# Substitutions in a minibinder against a Nocardia SnoaL-like protein

The target was a SnoaL-like domain-containing protein from Nocardia: MSTAVETPRELVERLFHGLPARDAEAFVALLAPDAVFEIPFVIPGFPNRFEGREEIRAHLDRWWSPQRMSGVVVHGIHPTIHETTEPGLFLVENDVDLTRPGMGRARVRTSVNVVQVRDGQVVLFRDYMDTNRIAAMVQQMREM

The starting design was a 64-residue minibinder: DKLINQGYSLMEKYAANYDLTDLNEAIRGLFKAFRENKDPNAPSVVAARARLEELVAKYQKEFQ

A model of the two together, with the target as the first chain:
């Protein structure tokens, strides 16, 4: 007997299409209790590994704070999800259709992500952020 | 948690120019201790919080 169980791919789609809400609680609800969130391209002195829902939520609350996101309007999100030969492991090329203060509307490749799903939960979310975004962040930190 | 937010704020402001690895590990250590013991009065949680308090105070004084 078949039930309408969400597939790993469908979970990853839901995860990415939920990102525009900037809702840390909704994001961590998709994770295993001891899931890992990583930012592999190191930003000097900035935390780059977060373990468990509470630590990940605290990070995302700061990352998605109104101060950091001020003036940024997300019009759409366009993840391209690539299945791999390892079940439950996905690569995602993420494009976001957005407007930033002082700039026109544009579709931007914001990240490439490695996402692993196990037993209906996300156990790994690895965020390879666009290096231009990292460079801008580092410059801003140094000017503080 | 105010203490954790203070730690993260110090990281954001100073980490590009200073080595704050111990502060980062203290923040992670507090989350780890609480994840393993949900009781804020558990000895491991109390110790991890005290370590983070020590480092936050150190860096607030150092960078004032």

The site included a target loop carrying Gly45 and Pro47, a strand carrying Arg49 and Glu51, and helical residues from Glu54 to Arg68. The binder's first helix faced Pro47, Arg62 and Arg68, and its second faced Glu51, Glu54, Glu55 and Ala58.

All structures and effects were computed, not measured by experiment. Each mutant was made from and compared with the reference, the best design up to that point.

## A16F

Binder Ala16, in a loop, rested against target Met141. After A16F, the predicted interface was less stable, and the substitution was dropped. The mutant could not be placed reliably on the target, so the cause remained uncertain.

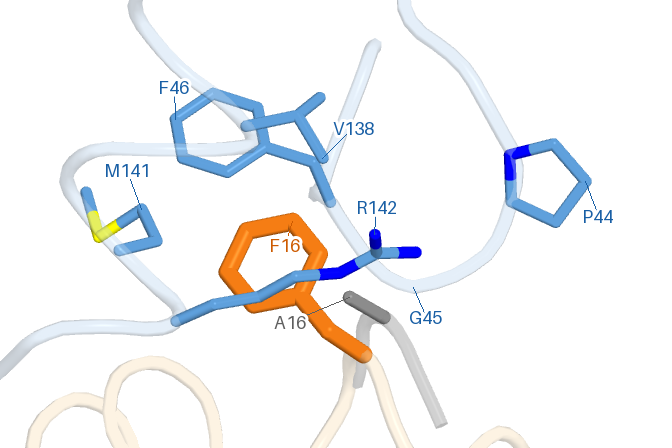
A16F (old side chain gray, new one orange) with target residues in blue, including Pro44, Phe46 and Met141. These views use one predicted model apiece and draw its polar contacts as dashes; only those that persist from model to model count as bonds in the text.

## N17K + N24E

Binder Asn17, in the loop, grazed target Arg142, and Asn24, in the second helix, grazed target Pro47. Once N17K + N24E was introduced, predicted binding became neither tighter nor weaker, and the reference stood. Lys17 hydrogen-bonded to the target's Met144 backbone and Glu24 packed against Pro47, but binder Ser9, Lys13 and Ala15 lost contacts. The gains and losses may have cancelled.

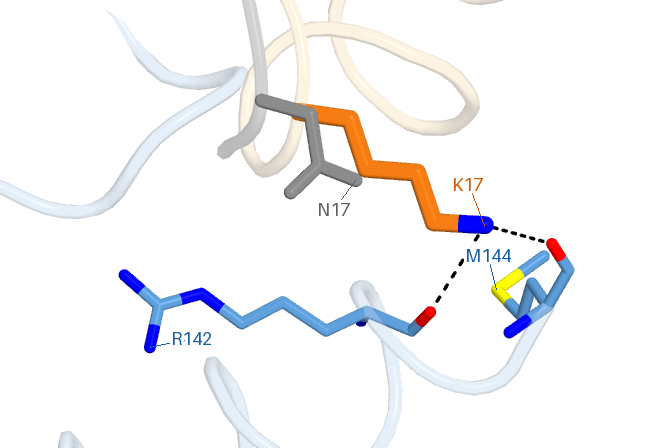
N17K with target Arg142 and Met144.

## F34R

Phe34, in the binder's second helix, had no lasting contact with the target. In comparison to the reference, the binder carrying F34R showed a gain in predicted affinity, and it became the new reference. Arg34 formed a salt bridge with target Glu54, which probably outweighed the packing lost by binder Lys13 and Ala16.

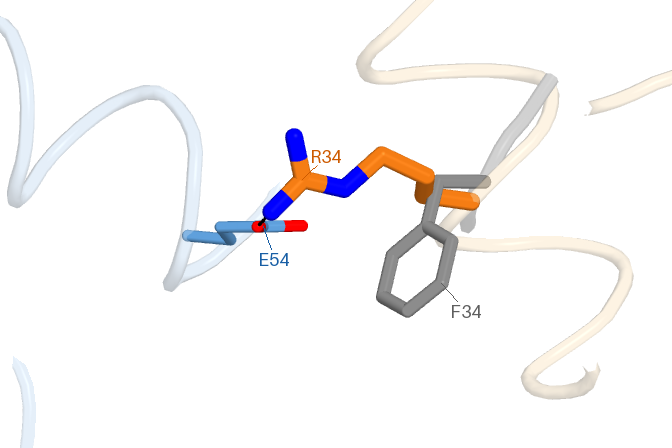
F34R with target Glu54.

## S9D

Ser9, in the binder's first helix, hydrogen-bonded to target Arg62. The S9D mutant, set against the reference, was predicted to be a stronger binder and was carried forward. Asp9 formed a salt bridge with the same arginine, suggesting that a carboxylate suited this positive partner better than a neutral hydroxyl did.

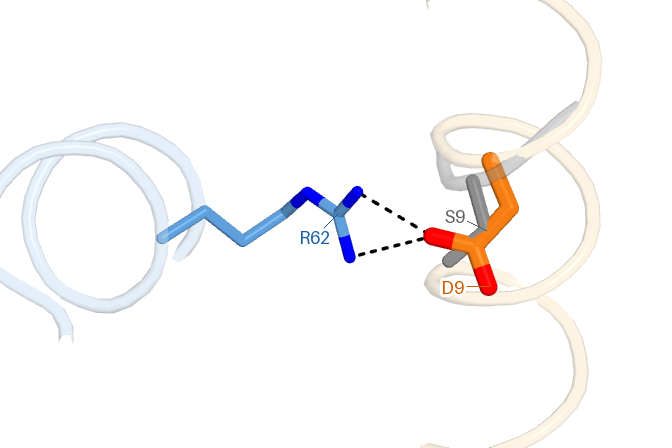
S9D with target Arg62.

## F31K

Phe31, in the binder's second helix, lay against target Glu54, Glu55 and Ala58. According to the prediction, the F31K mutant bound far worse than the reference, and it was discarded. No dependable bound structure emerged. Although lysine complements glutamate in charge, it presumably could not replace the ring's broad packing surface.

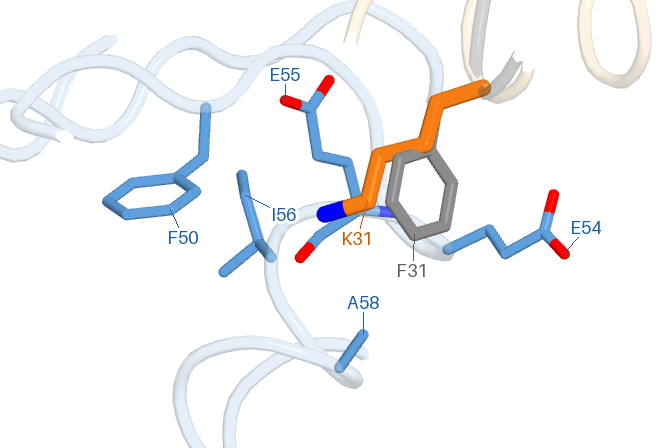
F31K, laid onto the earlier design's pose, with target Phe50, Glu54, Glu55, Ile56 and Ala58.

## A15G + E25Q

Binder Ala15, in the loop, only brushed target Gly45, while Glu25, in the second helix, had no steady partner. After A15G + E25Q, the modelled interface was more stable, and both substitutions joined F34R and S9D in the reference.

Gly15 lightly touched target Pro44 and Gly45, Gln25 remained without a partner, and binder Arg28 gained a salt bridge to target Glu55. A more flexible loop or the removal of a negative charge near Arg28 might have helped, but neither substitution was tested alone.

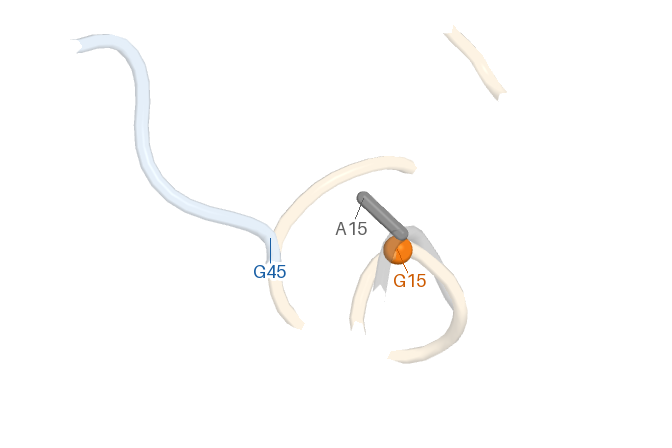
A15G with target Gly45.

## F31G

This substitution removed the binder's Phe31 ring from target Glu54, Glu55 and Ala58. Once F31G was introduced, predicted binding became far weaker, so phenylalanine stayed. Gly31 scarcely reached Glu55, and binder Met11 and Arg28 lost their packing against target Pro47 and Arg49, respectively. The ring may therefore have helped to seat both helices.

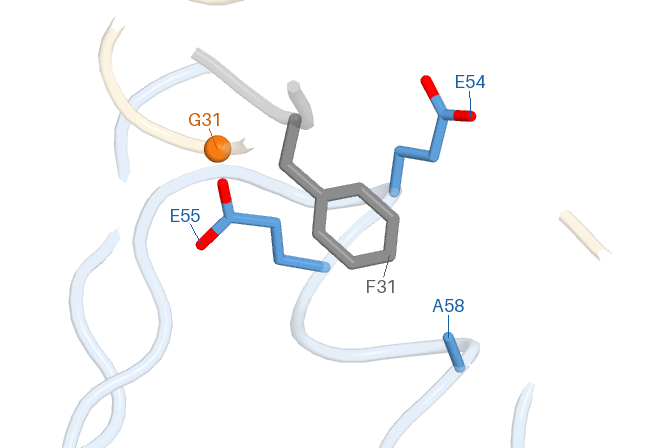
F31G with target Glu54, Glu55 and Ala58.

## G15Y + A16M

In the reference, binder Gly15 skimmed target Pro44 and Gly45, and binder Ala16 sat against Pro44. The binder carrying G15Y + A16M showed a large loss of predicted affinity and was set aside. Tyr15 packed against target Ile43, Phe46 and Val138, and Met16 against target Arg142. These added contacts did not explain the loss, although the larger side chains may have strained the loop.

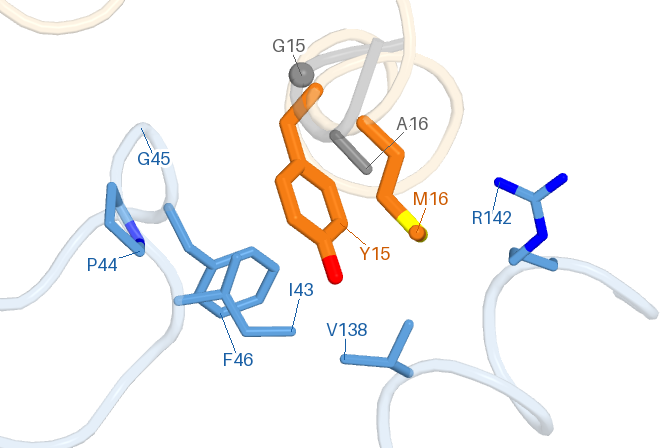
G15Y + A16M with target residues including Ile43, Phe46, Val138 and Arg142.

## D9Q + R28L

Binder Asp9 paired with target Arg62, while binder Arg28 formed salt bridges with target Glu51 and Glu55 and lay against the like-charged Arg49. The D9Q + R28L mutant was computed to be a much weaker binder than the reference, which was kept. Its bound arrangement was uncertain. Removing charge pairs from both helices was a likely cause, though the effects could not be separated.

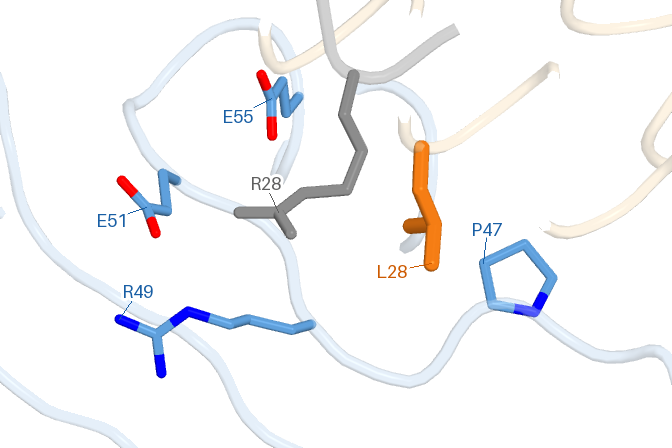
R28L with target Pro47, Arg49, Glu51 and Glu55.

## N5W + E12F

In the binder's first helix, Asn5 hydrogen-bonded to target Arg62. Binder Glu12 formed salt bridges with target Arg62 and Arg68, packed against Phe46 and shared a backbone hydrogen bond with Gly45. According to the prediction, N5W + E12F bound far worse than the reference, and it was rejected.

Trp5 lay against target Asp61 and Arg62. Phe12 touched target Phe46 and Arg142, with a backbone hydrogen bond to the latter. Aromatic packing apparently did not repay the polar interactions lost across the pair.

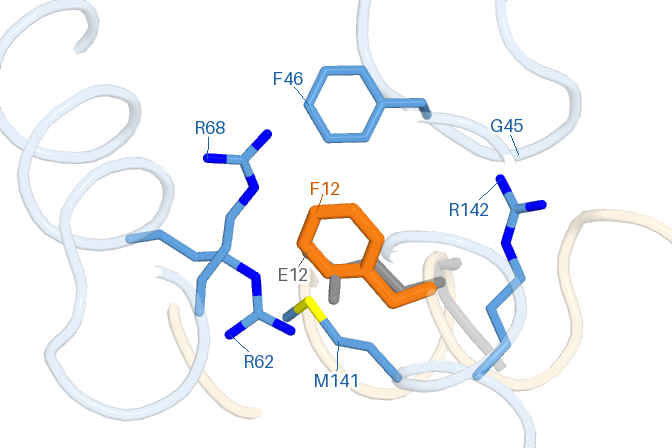
E12F with target residues including Phe46, Arg62, Arg68 and Arg142.

## R28H

Binder Arg28 bridged target Glu51 and Glu55 while sitting close to Arg49. After R28H, the predicted interface was about as stable as before, and the reference kept arginine. His28 packed against Glu51 and hydrogen-bonded to Glu55. Relief from repulsion by Arg49 may have offset the lost salt bridges.

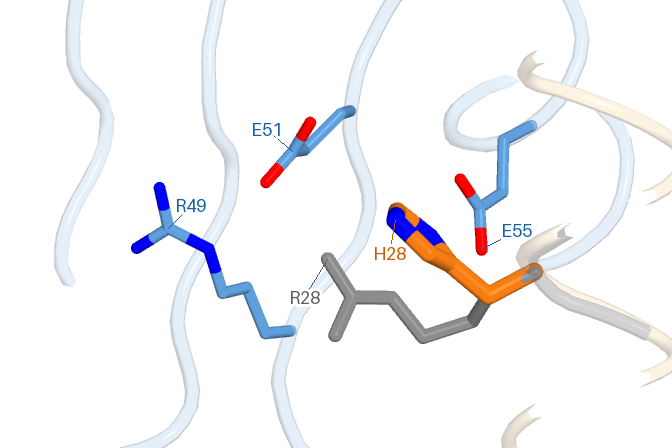
R28H with target Arg49, Glu51 and Glu55.

## F31K in the A15G + E25Q background

Lysine again replaced binder Phe31, which still covered target Glu54, Glu55 and Ala58. With F31K introduced, the design became a far weaker binder in the model and was not retained. As before, it had no reliable placement, consistent with a need for the ring in either background.

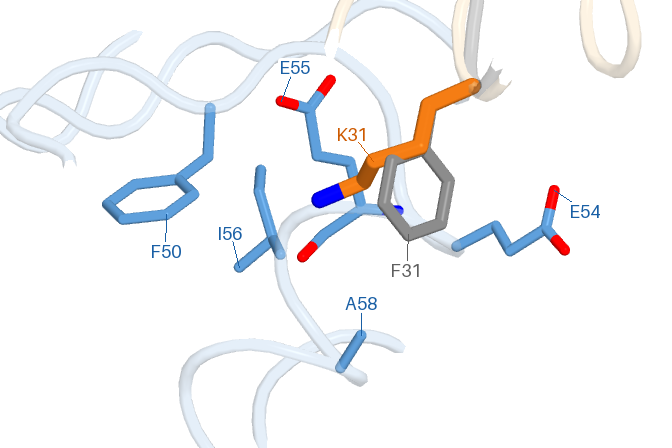
F31K, superimposed on the earlier design's pose, with target residues including Glu54, Glu55 and Ala58.

## Y8H

Tyr8, in the binder's first helix, packed against target Pro47 and Arg62. Compared with the reference, the binder carrying Y8H showed a loss of predicted affinity, so tyrosine remained. His8 kept only the Arg62 contact, probably because its smaller ring could not also reach the proline.

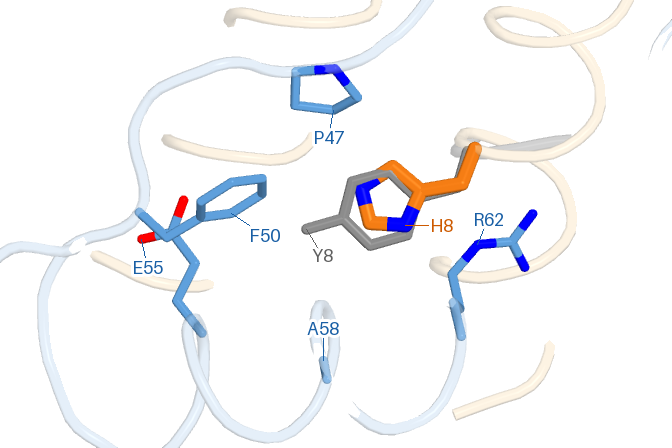
Y8H with target residues including Pro47, Phe50 and Arg62.

## F31H

Histidine replaced binder Phe31 opposite target Glu54, Glu55 and Ala58. Set against the reference, the F31H mutant was predicted to be a far weaker binder and was dropped. His31 packed only against Glu55, and binder Arg34 lost its salt bridge to Glu54. As with F31G, binder Glu12 gained a backbone hydrogen bond to target Arg142, hinting at a shifted fit. A smaller, polar ring seemed unable to stand in for phenylalanine.

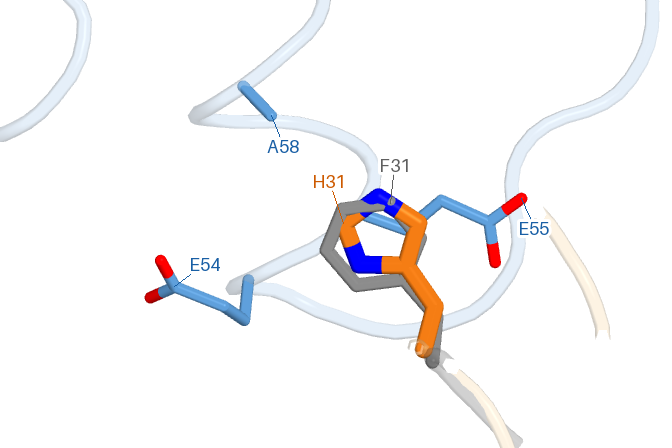
F31H with target Glu54, Glu55 and Ala58.

## E12W

Binder Glu12 paired with target Arg62 and Arg68 and also contacted Gly45 and Phe46. According to the prediction, the E12W mutant bound worse than the reference, which stood. Trp12 packed against target Phe46, Arg62, Trp63 and Met141 and made a backbone hydrogen bond to Arg142. However, the salt bridges disappeared, as did binder Asn5's hydrogen bond to Arg62. Charge probably mattered more than bulk here.

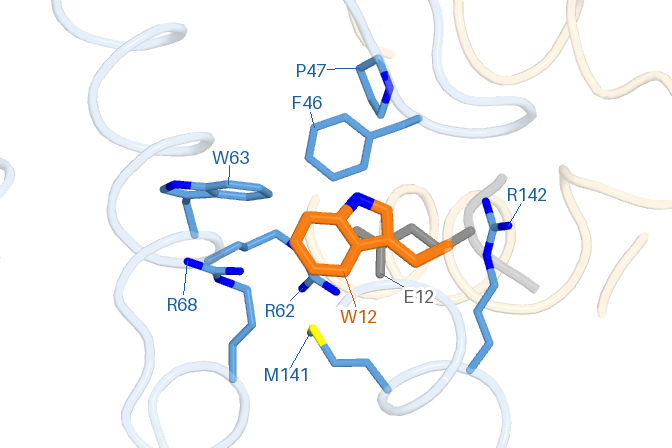
E12W with target residues including Phe46, Arg62, Trp63 and Arg68.

## M11Q + E62M

Binder Met11, in the first helix, rested on target Pro47, while the binder's own Glu62, in the third helix, made no persistent contact. After M11Q + E62M, the computed interface was about as stable as before, and the reference was unchanged. Gln11 still packed against Pro47 and Met62 found no partner, suggesting that a side chain of similar length could serve at position 11.

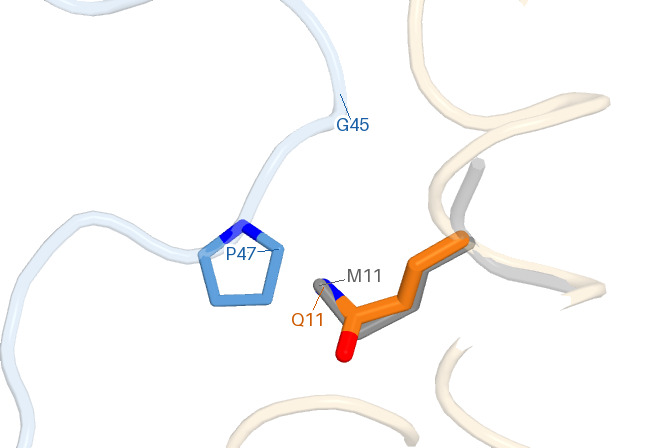
M11Q with target Gly45 and Pro47.

## Y8M

Methionine replaced binder Tyr8, which spanned target Pro47 and Arg62. Once Y8M was introduced, predicted binding became much weaker, and tyrosine was kept. Met8 touched only Arg62, and binder Met11 also lost Pro47. Together with Y8H, this suggested that a large, rigid ring held the first helix against the proline.

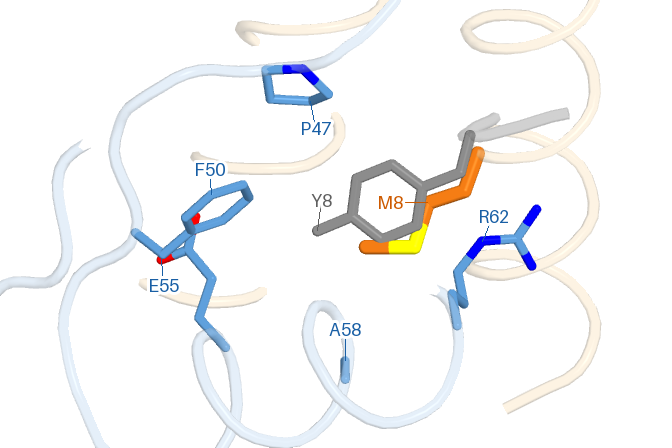
Y8M with target residues including Pro47, Ala58 and Arg62.

## S9D + A15G + E25Q + F34R

The best design overall combined these four substitutions: DKLINQGYDLMEKYGANYDLTDLNQAIRGLFKARRENKDPNAPSVVAARARLEELVAKYQKEFQ

It was predicted to bind far better than the starting design, and its interface was modelled with confidence.

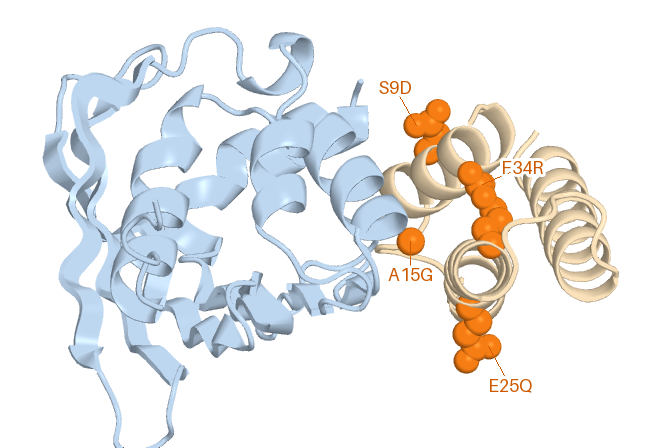
The final complex, with the target pale blue, the binder pale orange and the side chains that differ from the start as orange spheres.

## What the predictions favored

On the binder's first helix, the predictions favored the acidic Asp9 and Glu12 opposite target Arg62, with Glu12 also reaching Arg68, and a tyrosine at position 8 spanning target Pro47 and Arg62. Binder Asn5 added a hydrogen bond, and position 11 appeared to accept methionine or glutamine.

On the second helix, they favored the large nonpolar ring of Phe31 against target Glu54, Glu55 and Ala58, surrounded by partners for the target's glutamates: Arg34 for Glu54, the unvaried Arg35 for Glu51, and arginine or histidine at position 28 for Glu51 and Glu55.

They disfavored replacing binder Tyr8 or Phe31 with smaller or more flexible residues, trading salt bridges for hydrophobic bulk, and placing large side chains in the binder's loop at positions 15 and 16.